# Substitutions in a minibinder against a MarR-type protein

The target was an HTH marR-type domain-containing protein from Paucilactobacillus, possibly a single domain of it: MEQNIARLIKKTGNQMTRKFDKFARQFDLTSTQISVIDYMSQNKNVEIQQRNVEHEFNIQRSTATVLLQKMEQKDLIERSTSKSDARQKSLKLTTKANSLAIDIAAYSDRQQTTITQQFSETDIKKFKDILEYITEINKE

The starting binder had 64 residues: SREDKIFAVLDKFEPELKALGGKPTPEFLKAFRDTFKAVLGDDVAEEYFGDDDDNLIEFLRIVQ

A model of the two together, with the target as the first chain:
Amino acid sequence: MEQNIARLIKKTGNQMTRKFDKFARQFDLTSTQISVIDYMSQNKNVEIQQRNVEHEFNIQRSTATVLLQKMEQKDLIERSTSKSDARQKSLKLTTKANSLAIDIAAYSDRQQTTITQQFSETDIKKFKDILEYITEINKE
Amino acid sequence: SREDKIFAVLDKFEPELKALGGKPTPEFLKAFRDTFKAVLGDDVAEEYFGDDDDNLIEFLRIVQ
């Protein structure tokens, strides 16, 4: 078994994703749908268009259309013609999805707290710095 | 519409994918691909996922 840092990050990420999938299934949603709700809830001060979802999640326009239509069918988003670009659909969270966004944020906060209470503030700061460095050197 | 047909195929396979815990088997992927092509045609299947099972798995993870 490799002790390589990159492999450990991938393994940890995969395990966290599986746990996140379990959380999403409590609401009869996919982890992708939950992530879109979280993204939109964190960006309420700006107009969010379908192209923003395409770029944020690195997915094709055709796939994003199917994803967003499915979310609209589940009463998670509303789509309308964009005021800033009539060729684009503007996206807004429904009341149902905004309520879910609270639960999603609580999940993220519990995950954060579980990690940070096991280590000193100095250790956490160093860990964040290391992750930011690794992210920066892997940017395209 | 094309999208109505896509949703019909997704709805057909959703119970089986849910029973598999969201982890499609090779048998599931083949059945899904064959049905998708039969309903929508080879050109549309190529547009969304092609012949690569990893692309089909990613498509399902995004839209299912």
């Amino acid at each position: 078994m490799e002790q390589n840092i990159a492999r450990l990050i991938k393994k940890t990420g995969n395990q966290m994703t599986r746990k996140f999938d379990k959380f999403a299934r409590q609401f009869d949603l996919t982890s992708t749908q939950i992530s879109v709700i979280d993204y939109m809830s964190q960006n309420k001060n700006v107009e969010i268009q379908q192209r923003n979802v395409e770029h944020e999640f690195n997915i094709q326009r055709s796939t994003a259309t199917v994803l967003l239509q499915k979310m609209e069918q589940k009463d998670l988003i509303e789509r309308s013609t964009s005021k800033s670009d009539a060729r684009q659909k503007s996206l807004k969270l429904t009341t149902k999805a905004n309520s879910l966004a609270i639960d999603i944020a609580a999940y993220s906060d519990r995950q954060q707290t579980t990690i940070t209470q096991q280590f000193s503030e100095t250790d956490i700061k160093k860990f964040k710095d290391i992750l930011e460095y690794i992210t920066e050197i892997n940017k395209e | 519409s094309r999208e109505d047909k896509i949703f019909a195929v997704l709805d057909k396979f959703e119970p089986e994918l849910k029973a598999l815990g969201g982890k499609p088997t090779p048998e599931f992927l083949k059945a899904f691909r064959d049905t998708f092509k039969a309903v929508l045609g080879d050109d549309v299947a190529e547009e969304y996922f092609g012949d690569d099972d990893d692309n089909l798995i990613e498509f399902l993870r995004i839209v299912q």

The site included the target's helical Asp21, Arg25, Ser31 to Gln33 and a face running from Ser62 to Gln73, along with loop residues such as Asp28, Thr30 and Gln60. All structures and binding effects here were computed from modelled interfaces, not measured. Each step altered the parent sequence, meaning the best design up to that point.

## Step 1: methionine in place of Arg61

Methionine in place of Arg61, in the binder's fourth helix, was predicted to leave binding intact. It removed a positive charge, but neither version could be placed reliably on the target, so contacts offered no explanation. Arg61 stayed.

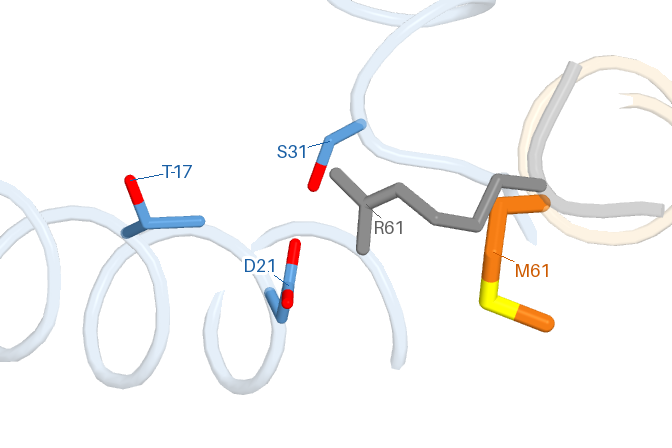
Methionine in place of Arg61 near target Thr17, Asp21 and Ser31, with the old side chain gray, the new orange and the target blue. In every panel, a dashed line is a polar contact in that particular model; some don't hold up in repeat predictions, and the text doesn't count them.

## Step 2: asparagine in place of Phe59

With asparagine in place of Phe59, also in the fourth helix, the binder was expected to grip more loosely. A large nonpolar ring had become a small polar amide, though the docking remained too uncertain to identify lost contacts. Phe59 stayed.

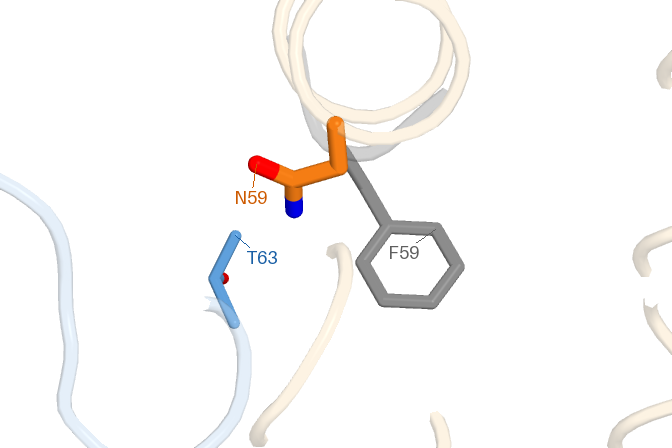
Asparagine in place of Phe59, with target Thr63.

## Step 3: isoleucine in place of Phe59

Isoleucine in place of Phe59 rendered the binder less potent in the prediction and was dropped. The docking was again uncertain. Since polar and aliphatic replacements both fell short, the ring's size or shape may have mattered beyond simple hydrophobicity.

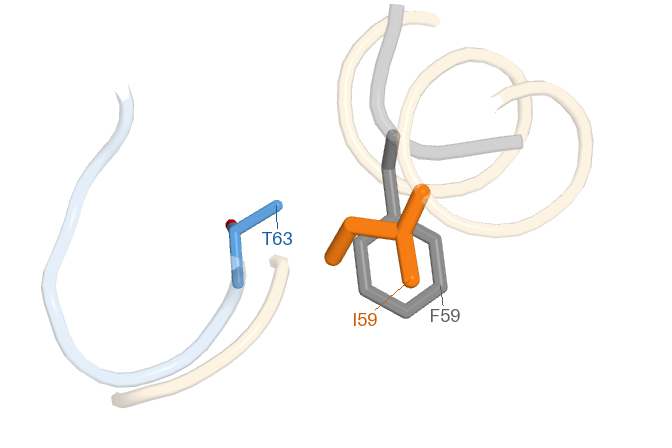
Isoleucine in place of Phe59, with target Thr63.

## Step 4: tyrosine in place of Gly22

Tyrosine in place of Gly22, in a binder loop, was predicted to be highly beneficial. The binder now took a credible position, with the ring against target Arg25. Glycine has no side chain, whereas an aromatic face can cover arginine's flat, charged end, which plausibly anchored the loop. This became the parent sequence.

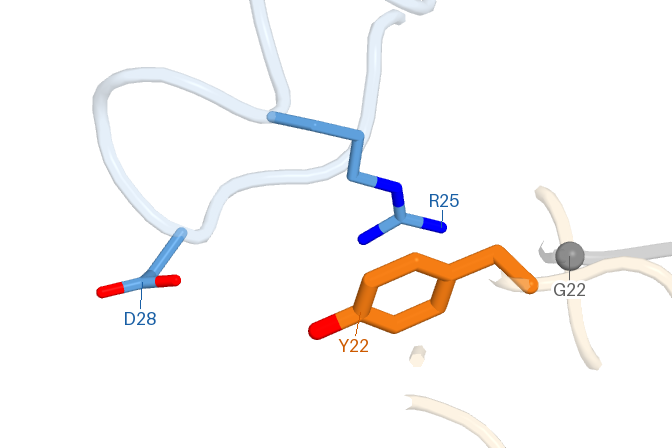
Tyrosine in place of Gly22, with target Arg25 and Asp28.

## Step 5: tyrosine in place of Leu17

Tyrosine in place of Leu17, in the binder's first helix, was a computed gain for binding and was carried forward. Neither residue touched the target consistently, so direct contacts did not explain it. An effect on the binder's own packing was one possibility.

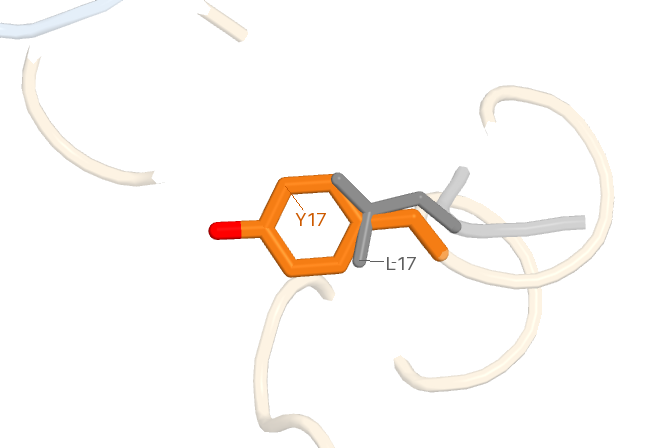
Tyrosine in place of Leu17, with no target residue close enough to show.

## Step 6: phenylalanine in place of Leu60

With phenylalanine in place of Leu60, in the fourth helix, predicted binding went down. Both residues only grazed target Thr30. Binder Val63 gained a backbone hydrogen bond to target Gln33, while binder Glu47 lost one to target Gln60, a trade that left the cause unclear. Leu60 stayed.

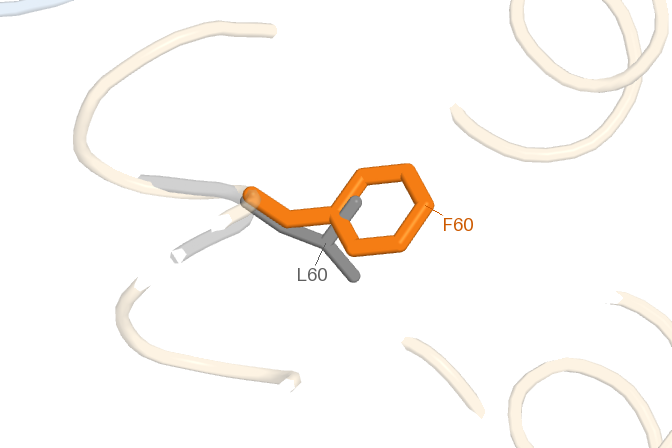
Phenylalanine in place of Leu60, with no target residue close enough to show.

## Step 7: methionine in place of Phe7

The model indicated that methionine in place of Phe7 strengthened the interface, and it joined the parent sequence. Both residues lay against target Gln69, Lys70 and Gln73. On the same first helix, Asp4 gained a hydrogen bond to target Gln69, Asp11 one to Gln73, and Glu14 a salt bridge with Lys70. Binder Glu3 lost its packing against Gln69, and Glu47 its backbone bond to Gln60. The slimmer, flexible methionine may have let its polar neighbours reach their partners.

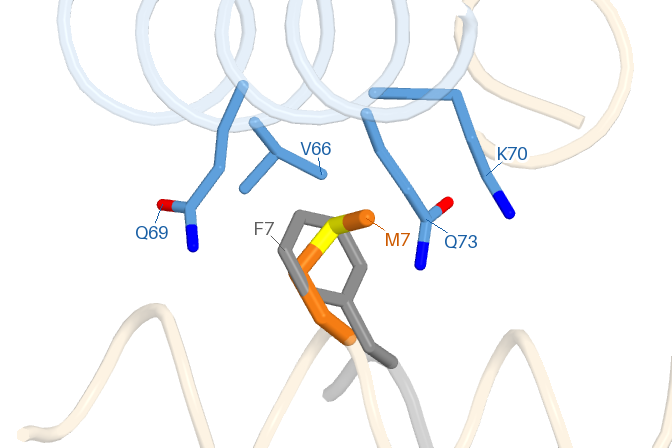
Methionine in place of Phe7, with target Val66, Gln69, Lys70 and Gln73.

## Step 8: leucine in place of Gln64

With leucine in place of Gln64, the binder's last residue, the expected grip was about as tight as before. The backbone hydrogen bond to target Arg25 survived, but leucine could not keep glutamine's bond to Lys70. Binder Asp4 lost its bond to target Gln69 and Phe59 its contact with Thr63, while Glu3 gained packing against Gln69 and a salt bridge with Arg79, perhaps compensating. Gln64 stayed.

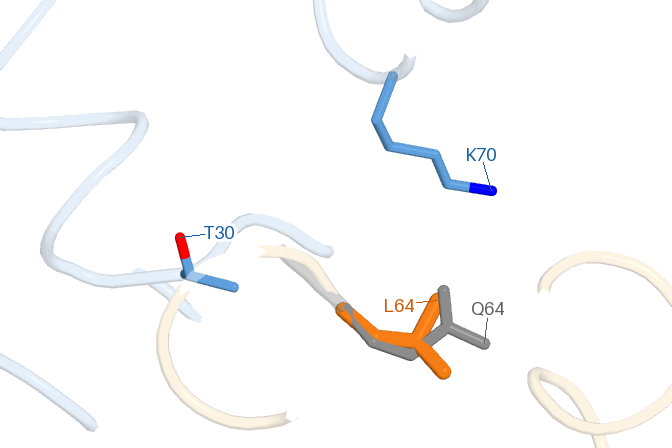
Leucine in place of Gln64, with target Thr30 and Lys70.

## Step 9: phenylalanine in place of Tyr48

Phenylalanine in place of Tyr48, in the binder's third helix, left predicted potency much the same. Either ring rested against target Ser62 and Val66, suggesting that the hydroxyl added little. Tyr48 stayed.

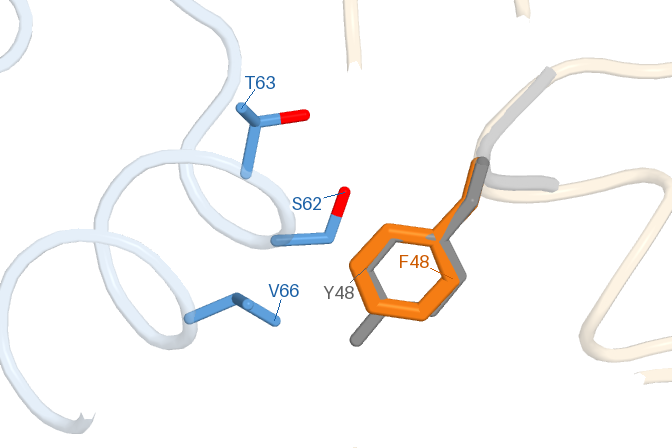
Phenylalanine in place of Tyr48, with target Ser62, Thr63 and Val66.

## Step 10: lysine in place of Leu10

Lysine in place of Leu10, in the first helix, was predicted to be severely detrimental and was discarded. Leucine had rested against target Lys70, whereas the variant could no longer be docked reliably. Replacing a nonpolar contact with a positive charge beside another lysine probably cost packing and added repulsion.

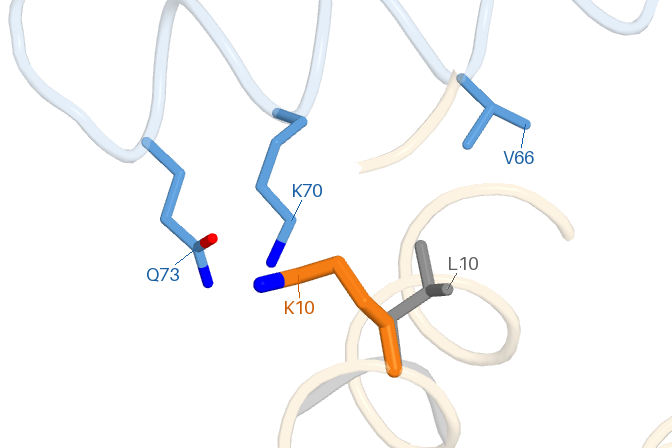
Lysine in place of Leu10, overlaid on the earlier pose, with target Val66, Lys70 and Gln73.

## Step 11: leucine in place of Glu3

Leucine in place of Glu3, early in the first helix, was computed to be binding-neutral. Glutamate had contacted target Thr65, and leucine also reached Val66 and Gln69. However, binder Asp4 lost its bond to Gln69 and Met7 its contact with Gln73, possibly cancelling any benefit. Glu3 stayed.

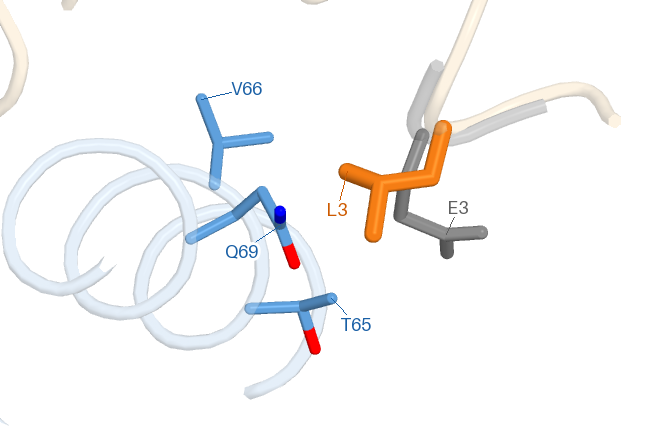
Leucine in place of Glu3, with target Thr65, Val66 and Gln69.

## Step 12: methionine in place of Gln64

With methionine in place of Gln64, predicted binding stayed flat. Like leucine, it kept the backbone bond to target Arg25 and lost the bond to Lys70, which therefore seemed dispensable. Binder Glu14 gained a salt bridge with target Lys74, while Asp4 lost its bond to Gln69. Gln64 stayed.

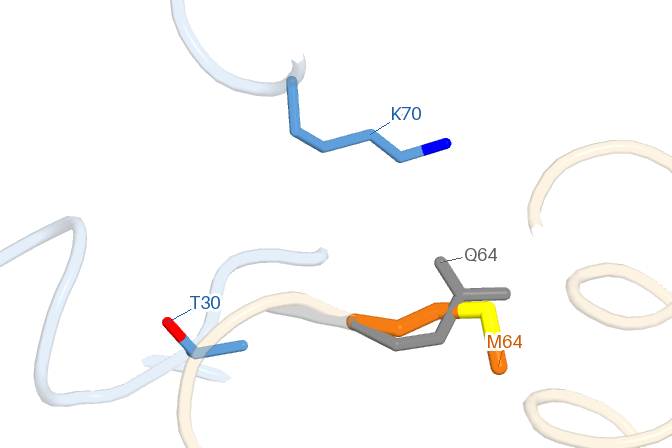
Methionine in place of Gln64, with target Thr30 and Lys70.

## Step 13: arginine in place of Gln64

The model indicated that arginine in place of Gln64 greatly weakened the interface, and it was dropped. The residue lost its bonds to target Arg25 and Lys70, instead touching Thr30 and making a backbone hydrogen bond to Lys74. Binder Glu14 lost its salt bridge with Lys70, and Phe59 its contact with Thr63. Because uncharged replacements were tolerated, positive charge among these basic target residues was the likely problem.

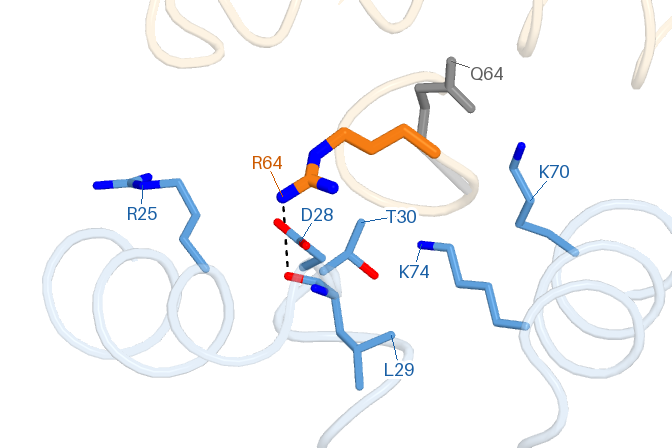
Arginine in place of Gln64, with target Arg25, Asp28, Thr30, Lys70 and Lys74.

## Step 14: phenylalanine in place of Tyr22

With phenylalanine in place of Tyr22, the binder was expected to hold about as tightly as the parent sequence. The ring still lay against target Arg25, so the hydroxyl appeared unnecessary. Tyr22 stayed.

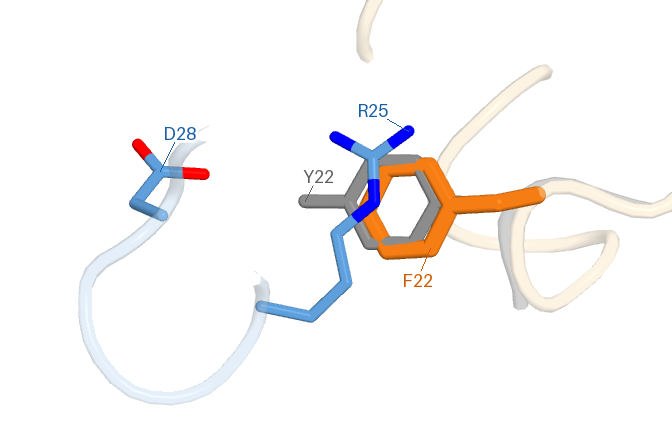
Phenylalanine in place of Tyr22, with target Arg25 and Asp28.

## Step 15: methionine in place of Tyr22

Methionine in place of Tyr22 lowered predicted potency and was not kept. It still touched target Arg25, but binder Glu14 came close to the like-charged target Asp28, and Asp4 lost its bond to Gln69. Together, the variants at this position suggested that a flat ring suited Arg25 better than a flexible chain or no side chain.

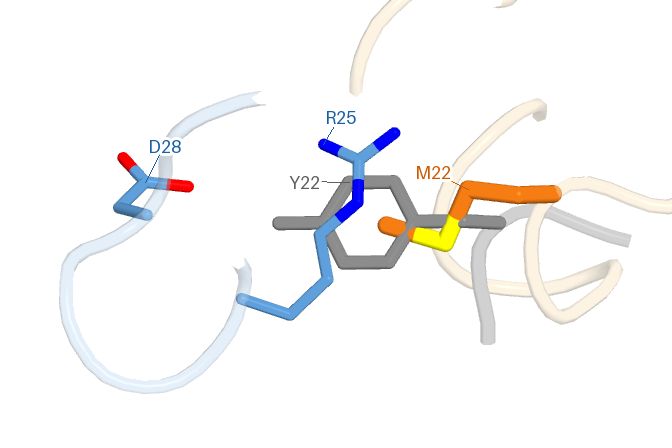
Methionine in place of Tyr22, with target Arg25 and Asp28.

## Step 16: asparagine in place of Tyr48

Asparagine in place of Tyr48 was predicted to be neutral for binding. The ring's packing gave way to faint contact with target Ser62, Thr63 and Val66. Binder Glu3 left target Thr65 for packing and hydrogen bonding with Gln69 and a salt bridge with Arg79, while Asp4 lost Gln69 and Met7 lost Gln73. Even the ring seemed dispensable, perhaps because other contacts rearranged. Tyr48 stayed.

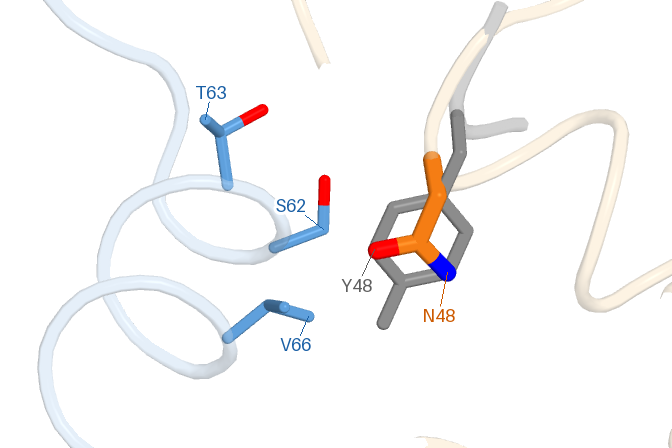
Asparagine in place of Tyr48, with target Ser62, Thr63 and Val66.

## The resulting design

The best design, from step 7, combined Met7, Tyr17 and Tyr22: SREDKIMAVLDKFEPEYKALGYKPTPEFLKAFRDTFKAVLGDDVAEEYFGDDDDNLIEFLRIVQ

It was predicted to bind far better than the starting binder, with a confidently modelled interface.

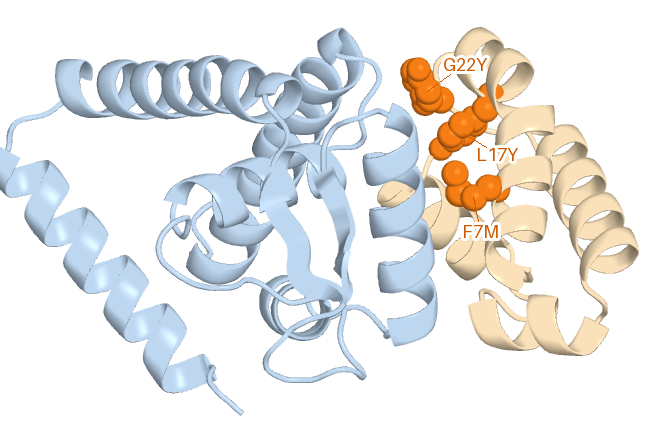
The final complex, with the target pale blue, the binder pale orange and the substituted side chains as orange spheres.

## What this target wanted from a binder

The predictions favored an aromatic ring at binder position 22 against target Arg25, flexible methionine at 7 along Gln69, Lys70 and Gln73, and nonpolar leucine at 10 against Lys70. They also favored Phe59, which finally rested on target Thr63 and Val66, and Tyr17, for reasons the contacts did not reveal.

Other positions contributed to the modelled interface but were never varied. The binder's nonpolar Ile6, Ile62 and Val63 together covered target Thr32, Thr63, Val66 and Leu67, with the latter two binder residues making backbone bonds to Thr30 and Gln33. Its acidic Asp4, Asp11 and Glu14 engaged target Gln69, Lys70 and Gln73, and its Lys18 paired with Asp28. Binder Arg61 paired with target Asp21, although it was varied only while the docking was uncertain.

The predictions tolerated the replacements tried at binder positions 3 and 48, and uncharged ones at 64. They argued against losing the rings at 22 or 59, enlarging Leu60 to phenylalanine and, most strongly, putting positive charge at 10 or 64, near target Lys70.